Q: The target is the head decoration protein from Terrisporobacter.

Target sequence: MPKLKTKKILAPKKTFLAIPDHYVNLTGLLAFAELAKLKTTDDAGNNVIEAGTVVNMTADGTVTKPTYAKTSNESGTKGNAIIFNEINVDDYVSGTDDKITATVMVHGFVRADRLAGYDADTFTNQNIYVLSK

Starting minibinder: SAEEIARIIGEIIDASRRLVDAHLAEYGPGDRQFYFAIMDSLTPIRHRYAKHNPRLARRFDELMEYIIDIVQQ

Computed backbone of the complex, before any changes:
């Protein structure tokens, strides 16, 4: 039986997702000070936390930049979750915005080369499959 | 032993491939929940046992890419 052929037009997708419709997200909270640690500046000069940025989220939902502590000193935090939606850092004001909500992926299938701040040796979330390519 | 664990994990990969192939042949690609269940069950196993075994990691990734292609038809 012949298959119907359709012309696919690839729409932009979240580049870090290997499966764009199979994931679990939770809401986390970033302290205002974490914005400066996680931000990057895009080509247009906007300060953003990119979708696909690796973070640590605690059981109470606190989101921080992982430290990747490779020494035996204290309380380095390891990556265990992924910022799902870009955050425009410039939308927030010190002293007014104490905590910022973030959508954070805790389960899904992602591509390692599309993540920011991913370190395979320290990433601890066993429910996120990170494909090597 | 590490060799025994690698052999058992290899058997899990092979059995999972056979389950996928049998389901695909019988029911087609449309039952996405079946394929997601297999992928989800394999995810922590890869993390725990293939992290420092590049050959096993490659076998897992090949199986995952195969299943991903099925669910994204």
């Amino acid at each position: 039986m012949p298959k119907l052929k359709t012309k696919k037009i690839l729409a932009p997708k979240k580049t870090f997702l290997a499966i764009p419709d199979h994931y679990v997200n939770l809401t986390g909270l970033l302290a205002f000070a974490e914005l400066a640690k996680l931000k990057t500046t895009d080509d247009a000069g906007n300060n953003v936390i990119e979708a696909g940025t690796v973070v640590n989220m605690t059981a109470d939902g606190t989101v921080t930049k992982p430290t990747y502590a490779k020494t035996s000193n204290e309380s380095g935090t390891k990556g265990n979750a992924i910022i799902f939606n870009e955050i425009n850092v410039d939308d927030y004001v010190s002293g007014t915005d104490d905590k910022i909500t973030a959508t954070v992926m805790v389960h899904g299938f992602v591509r390692a080369d599309r993540l920011a701040g991913y370190d395979a040796d320290t990433f601890t979330n066993q429910n996120i499959y990170v494909l090597s390519k | 032993s590490a060799e025994e664990i690698a052999r058992i994990i290899g058997e899990i990969i092979d059995a999972s491939r056979r389950l996928v192939d049998a389901h695909l042949a019988e029911y087609g690609p449309g039952d996405r929940q079946f394929y997601f269940a297999i992928m989800d069950s394999l995810t922590p196993i890869r993390h725990r046992y293939a992290k420092h075994n590049p050959r096993l990691a490659r076998r897992f990734d090949e199986l995952m890419e195969y299943i991903i292609d099925i669910v994204q038809q």

A: All structures and binding effects here are predictions, so experiments might show something different.

Q: In binder helix 2, His47 rests against target Thr124 and Gln126. Is predicted binding diminished in the p.His47Tyr variant?

A: No; it is enhanced, and this variant becomes the baseline. Tyr47 keeps both contacts, reaches target Asn125 and hydrogen-bonds to Thr124. Its longer, hydroxyl-tipped ring probably suits this polar loop. Elsewhere, binder Pro44 meets target Gln126, while binder Lys51 loses its hold on target Asp121 and binder Asp40 fits less closely against target His107.

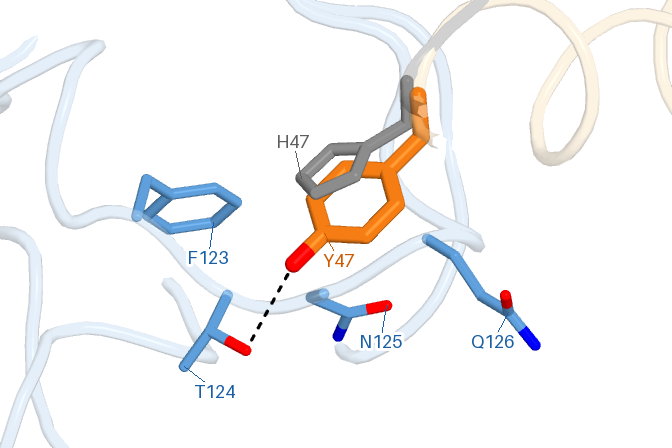
The p.His47Tyr site, with the old side chain gray, the new one orange, and target Phe123, Thr124, Asn125 and Gln126 blue. The close-ups each come from a single predicted structure, whose polar contacts are dashed; the text counts only contacts that most of the models share.

Q: Binder Asp40, in helix 2, hydrogen-bonds to target His22 and His107. Should p.Asp40Tyr be considered a gain-of-binding variant?

A: No, it is predicted to lose binding heavily, and no reliable bound arrangement emerges. A bulky ring probably cannot replace a compact carboxylate bridging two histidines.

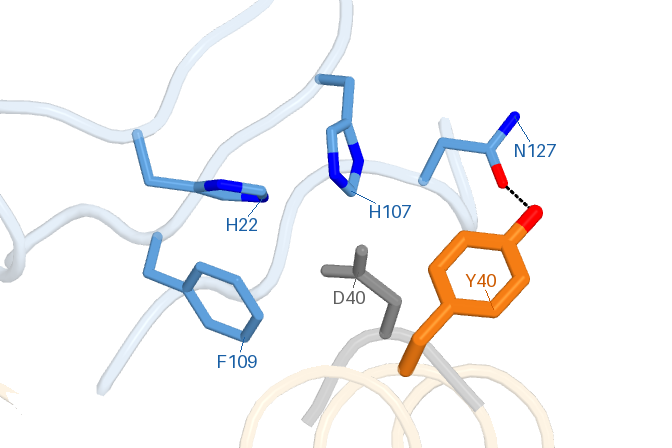
The p.Asp40Tyr site, with target His22, His107, Phe109 and Asn127.

Q: On the same helix, Phe36 lies against target Ile19 and His22. What verdict would you give p.Phe36His?

A: Unfavourable; predicted binding goes down sharply, and the binder cannot be placed with confidence. The smaller, more polar histidine may cover target Ile19 poorly.

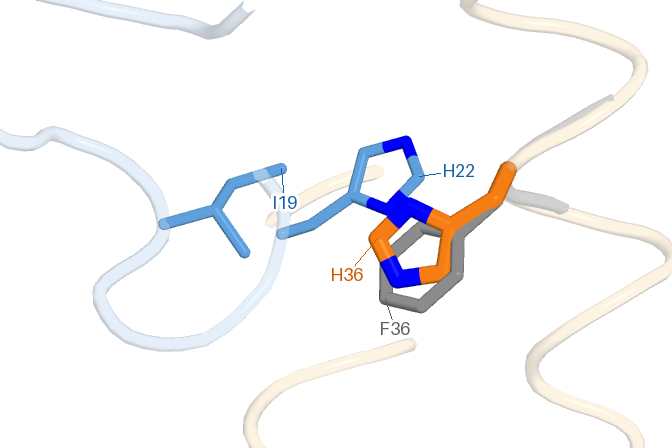
The p.Phe36His variant laid onto the baseline pose, beside target Ile19 and His22.

Q: In binder helix 3, Glu65 forms a salt bridge with target Arg111 and touches Leu131. Is p.Glu65Gln a help, a hindrance, or neither?

A: A major hindrance in the prediction, which leaves the complex uncertain. Glutamine is similar in size but neutral, suggesting that the negative charge facing target Arg111 matters.

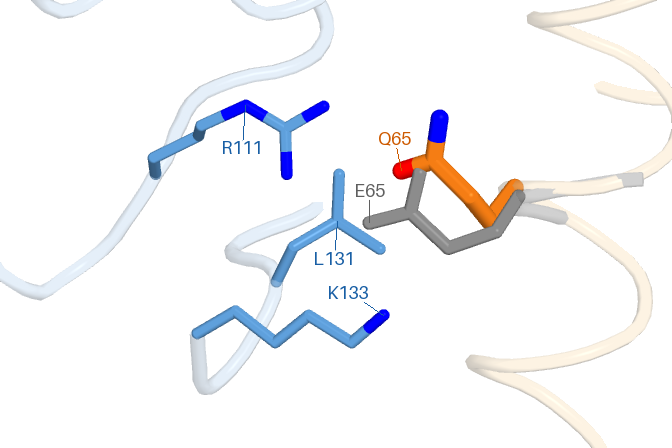
The p.Glu65Gln variant overlaid on the baseline pose, with target Arg111, Leu131 and Lys133.

Q: Binder Pro44, in helix 2, sits against target Gln126. Summarise the binding consequence of p.Pro44His.

A: Greatly reduced predicted binding. His44 still meets target Gln126, but binder Asp40 loses both histidine hydrogen bonds, and binder Thr43 leaves target Asn127. Replacing the compact, rigid proline may disturb how its neighbours sit.

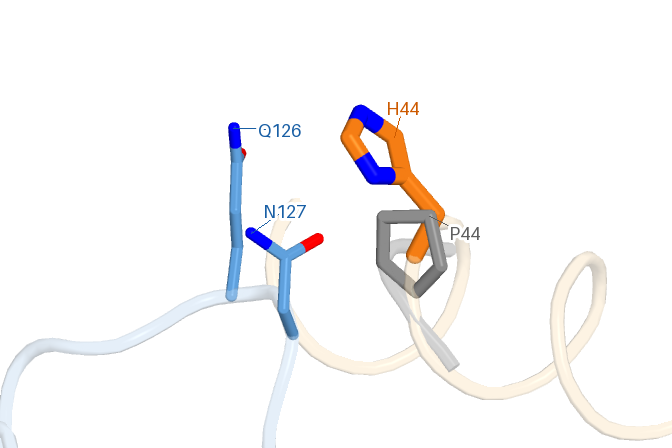
The p.Pro44His site, with target Gln126 and Asn127.

Q: Ile68, in binder helix 3, contacts target Ile19. Is binding diminished in the p.Ile68Val variant?

A: Yes, modelled binding is greatly diminished. Valine keeps that contact, and binder Asp40 settles against target His22, but binder Asp61 loses its hydrogen bond to target Ser132 and some nearby packing. Removing just one carbon may shift how helix 3 rests on the target.

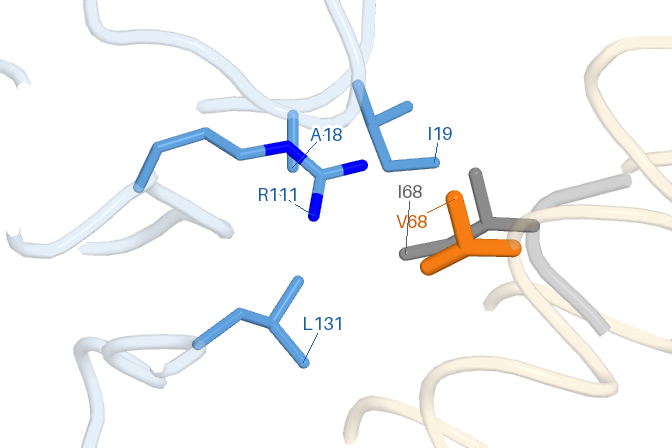
The p.Ile68Val site, with target Ala18, Ile19, Arg111 and Leu131.

Q: Returning to binder Pro44, against target Gln126, should p.Pro44Leu be considered a gain-of-binding variant?

A: No, it loses much of its predicted binding. Leucine also reaches target Gln126, but binder Tyr47 no longer nestles against target Thr124. As with histidine, the cost seems to fall on neighbouring contacts.

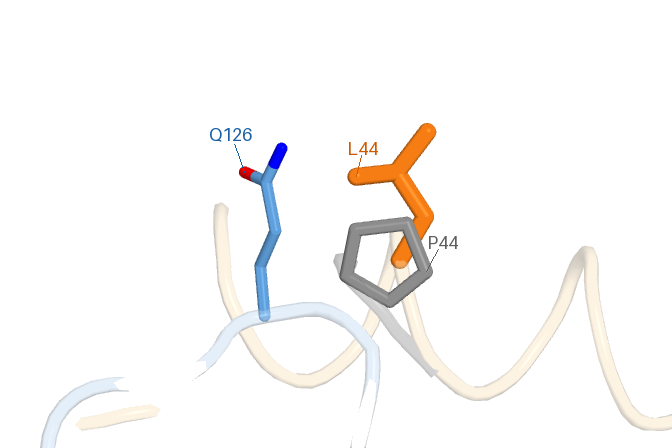
The p.Pro44Leu site, with target Gln126.

Q: Met39, in binder helix 2, leans on target Ile19 and Phe109. What is your verdict on p.Met39Trp?

A: Unfavourable; computed binding falls steeply, with no dependable placement of the binder. The rigid indole probably cannot fit a hydrophobic space that accepts slender, flexible methionine.

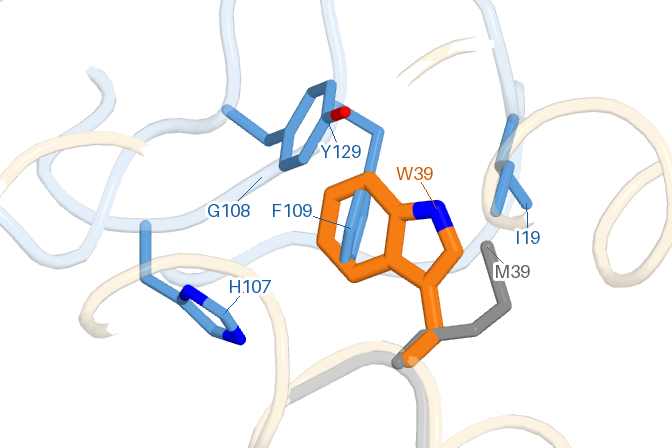
The p.Met39Trp variant laid onto the baseline pose, near target Ile19, His107, Phe109 and Tyr129.

Q: Lys51, in a binder loop, now only grazes target Ala120, Asp121 and Phe123. Would you call p.Lys51Met a help, a hindrance, or neither?

A: A large hindrance to predicted binding, and the bound structure is uncertain. Such faint contacts do not explain this, though a longer-range attraction to target Asp121 could be lost.

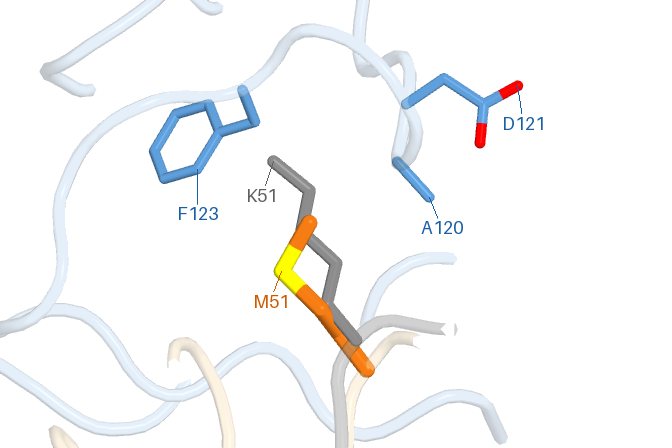
The p.Lys51Met variant overlaid on the baseline pose, with target Ala120, Asp121 and Phe123.

Q: Binder Glu65 pairs with target Arg111 and lies beside Leu131. Summarise the binding consequence of p.Glu65Arg.

A: Severely reduced binding is expected, with no trustworthy complex. Arginine would set one positive charge against another. Together with the glutamine variant, this points to a need for the salt bridge.

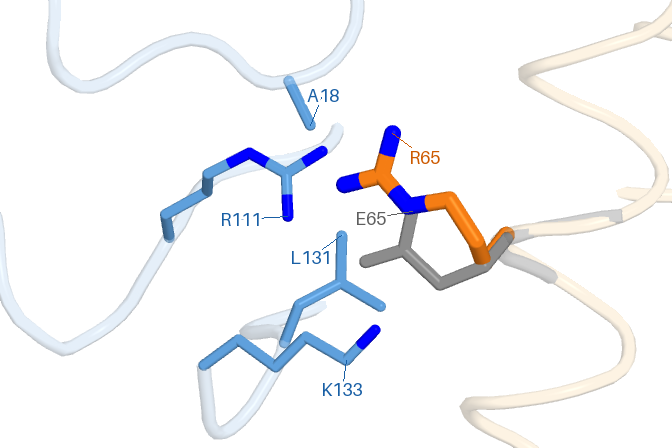
The p.Glu65Arg variant laid onto the baseline pose, near target Arg111, Leu131 and Lys133.

Q: Gln72, in binder helix 3, hydrogen-bonds to the backbone of target Ala18. Is binding diminished in the p.Gln72Leu variant?

A: No; predicted binding is enhanced, and the baseline now carries both p.His47Tyr and p.Gln72Leu. Leucine gives up the hydrogen bond and merely brushes target Ala18 and Pro20, so the contacts do not explain the gain. Its preference for helices or for these nonpolar neighbours might contribute.

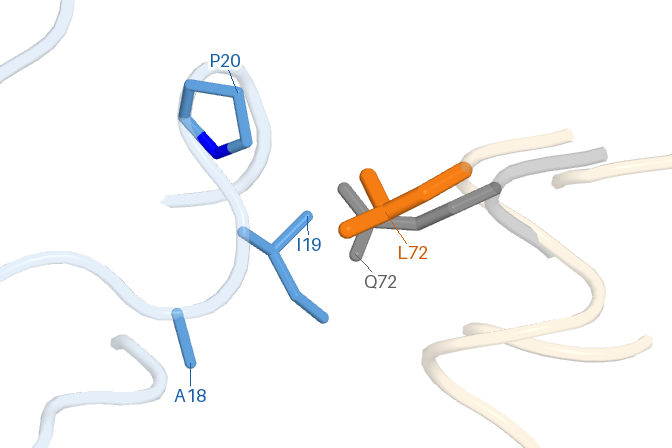
The p.Gln72Leu site, with target Ala18, Ile19 and Pro20.

Q: Binder Met39 spans target Ile19 and Phe109. Does p.Met39Leu count as a gain-of-binding variant?

A: No, it shows a large predicted loss. Leu39 retains only target Phe109. Binder Tyr47 loses its hydrogen bond to target Thr124 and its contact with Asn125, and binder Phe60 loses its backbone bond to target Tyr129. New packing by binder Asp40 and Ile68 does not compensate. With tryptophan also disfavoured, methionine's unbranched reach seems more important than hydrophobicity alone.

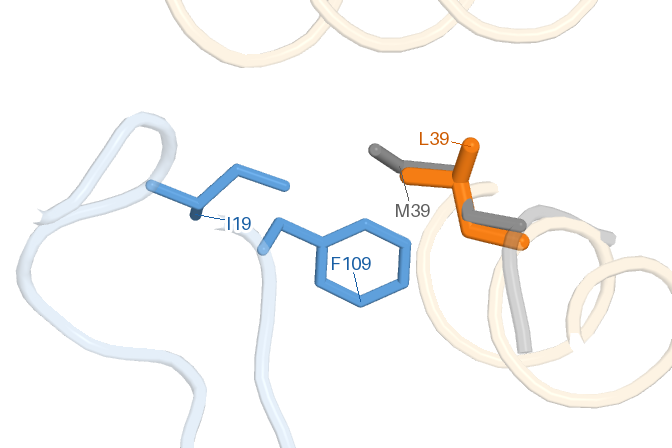
The p.Met39Leu site, with target Ile19 and Phe109.

Q: Binder Tyr47 lies along target Thr124, Asn125 and Gln126, hydrogen-bonding to the threonine. What verdict would you give the reversion p.Tyr47His?

A: Unfavourable; modelled binding drops a long way. Histidine touches only target Gln126, and binder Pro44 loses its contact there. Tyrosine's wider coverage of the loop apparently still matters with Leu72 in the binder.

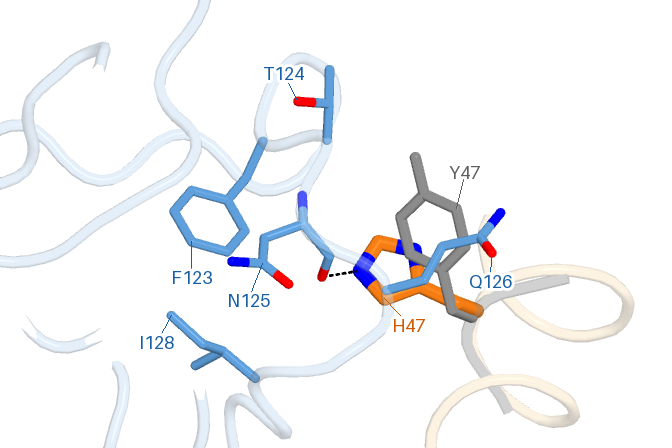
The p.Tyr47His site, with target Phe123, Thr124, Asn125, Gln126 and Ile128.

Q: Arg46, in binder helix 2, rests on target Tyr129 and hydrogen-bonds to it. Is p.Arg46Glu a help, a hindrance, or neither?

A: A severe hindrance by prediction, leaving the binder's position unresolved. Glutamate is shorter, oppositely charged and not normally a hydrogen-bond donor, so it probably cannot engage the tyrosine as arginine does.

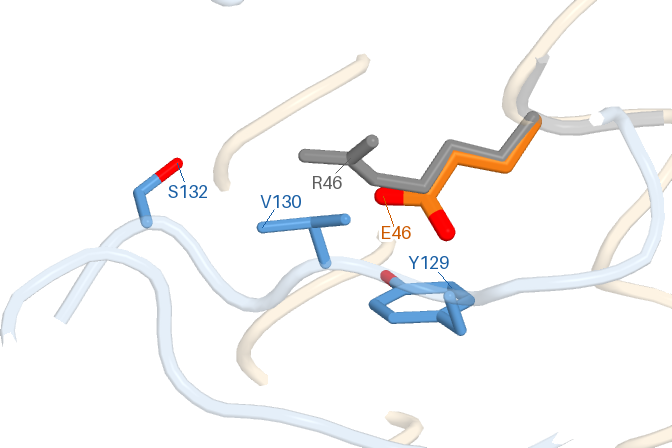
The p.Arg46Glu variant overlaid on the baseline pose, with target Tyr129, Val130 and Ser132.

Q: Binder Pro44 still touches target Gln126. Summarise the consequence of p.Pro44Leu now that the baseline includes Leu72.

A: Greatly reduced predicted binding again. Leu44 keeps the contact, but packing is lost between binder Tyr47 and target Thr124, and between binder Asp61 and target Leu131. This supports the idea that proline helps position other residues.

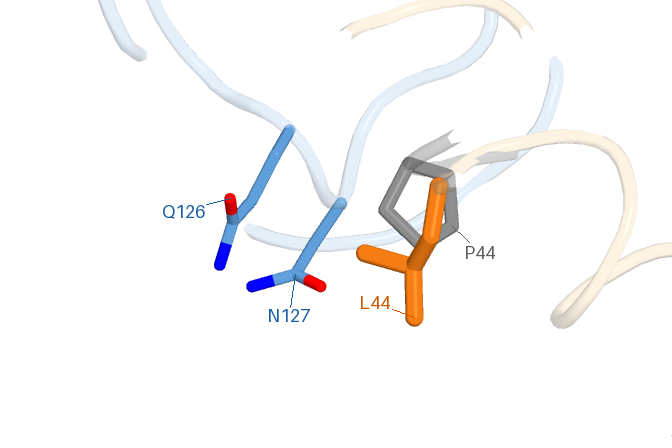
The p.Pro44Leu site, with target Gln126 and Asn127.

Q: In binder helix 3, the backbone of Phe60 hydrogen-bonds to target Tyr129. Is binding diminished in the p.Phe60Ala variant?

A: Yes, computed binding is strongly diminished. Ala60 scarcely reaches target Tyr129, although binder Leu72 gains contact with target Ile19. Alanine has the same backbone groups, so the phenyl ring may be what holds them in place.

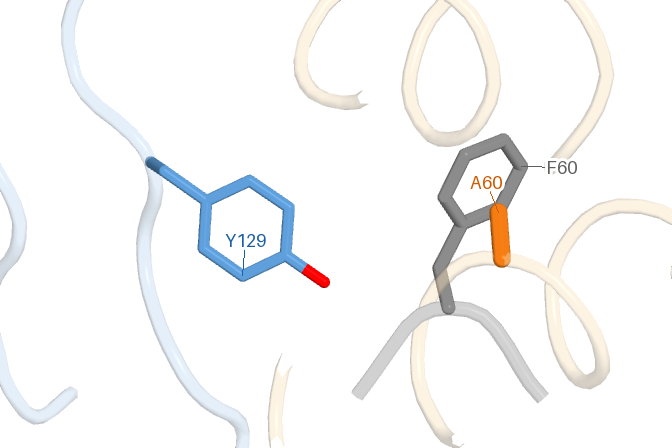
The p.Phe60Ala site, with target Tyr129.

Q: Which design comes out best overall?

A: The one carrying the mutations p.His47Tyr and p.Gln72Leu. It has a confidently modelled interface and is predicted to bind far better than the starting design.

Its sequence: SAEEIARIIGEIIDASRRLVDAHLAEYGPGDRQFYFAIMDSLTPIRYRYAKHNPRLARRFDELMEYIIDIVLQ

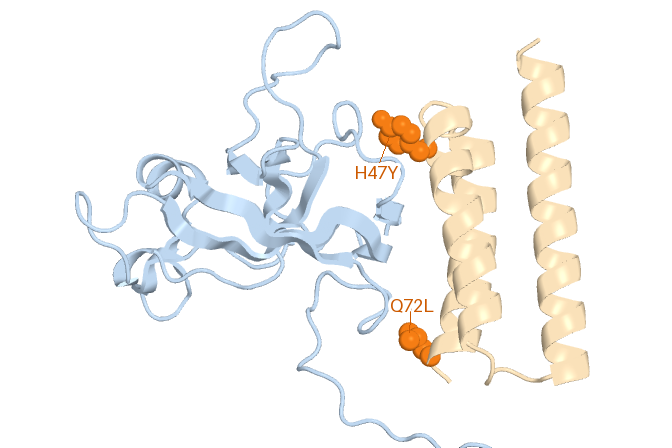
The whole final complex, with the target pale blue, the binder pale orange, and the binder's Tyr47 and Leu72 side chains as orange spheres.

Q: What does this target want from a binder?

A: The predictions favour well-fitted hydrophobic side chains over target Ile19, Phe109, Tyr129 and Leu131, supplied by binder Phe36, Met39, Met64 and Ile68. Around them, they favour matched polar partners: binder Asp40 between target His22 and His107, binder Glu65 opposite target Arg111, binder Arg46 on target Tyr129, and binder Tyr47 along the target loop from Thr124 to Gln126. Binder Arg32 pairs with target Asp21, and binder Thr43 and Asp61 also contact target Tyr129, though these three and Met64 are untested by mutation.

Elsewhere in the binder, the predictions favour keeping Pro44, Lys51 and Phe60 and using leucine at 72, possibly for indirect reasons. They disfavour removing or reversing the tested charges, adding bulk at 39, 40 or 44, making 36 more polar, and trimming 60 or 68. Even conservative swaps, such as leucine at 39 or valine at 68, carry a large predicted cost.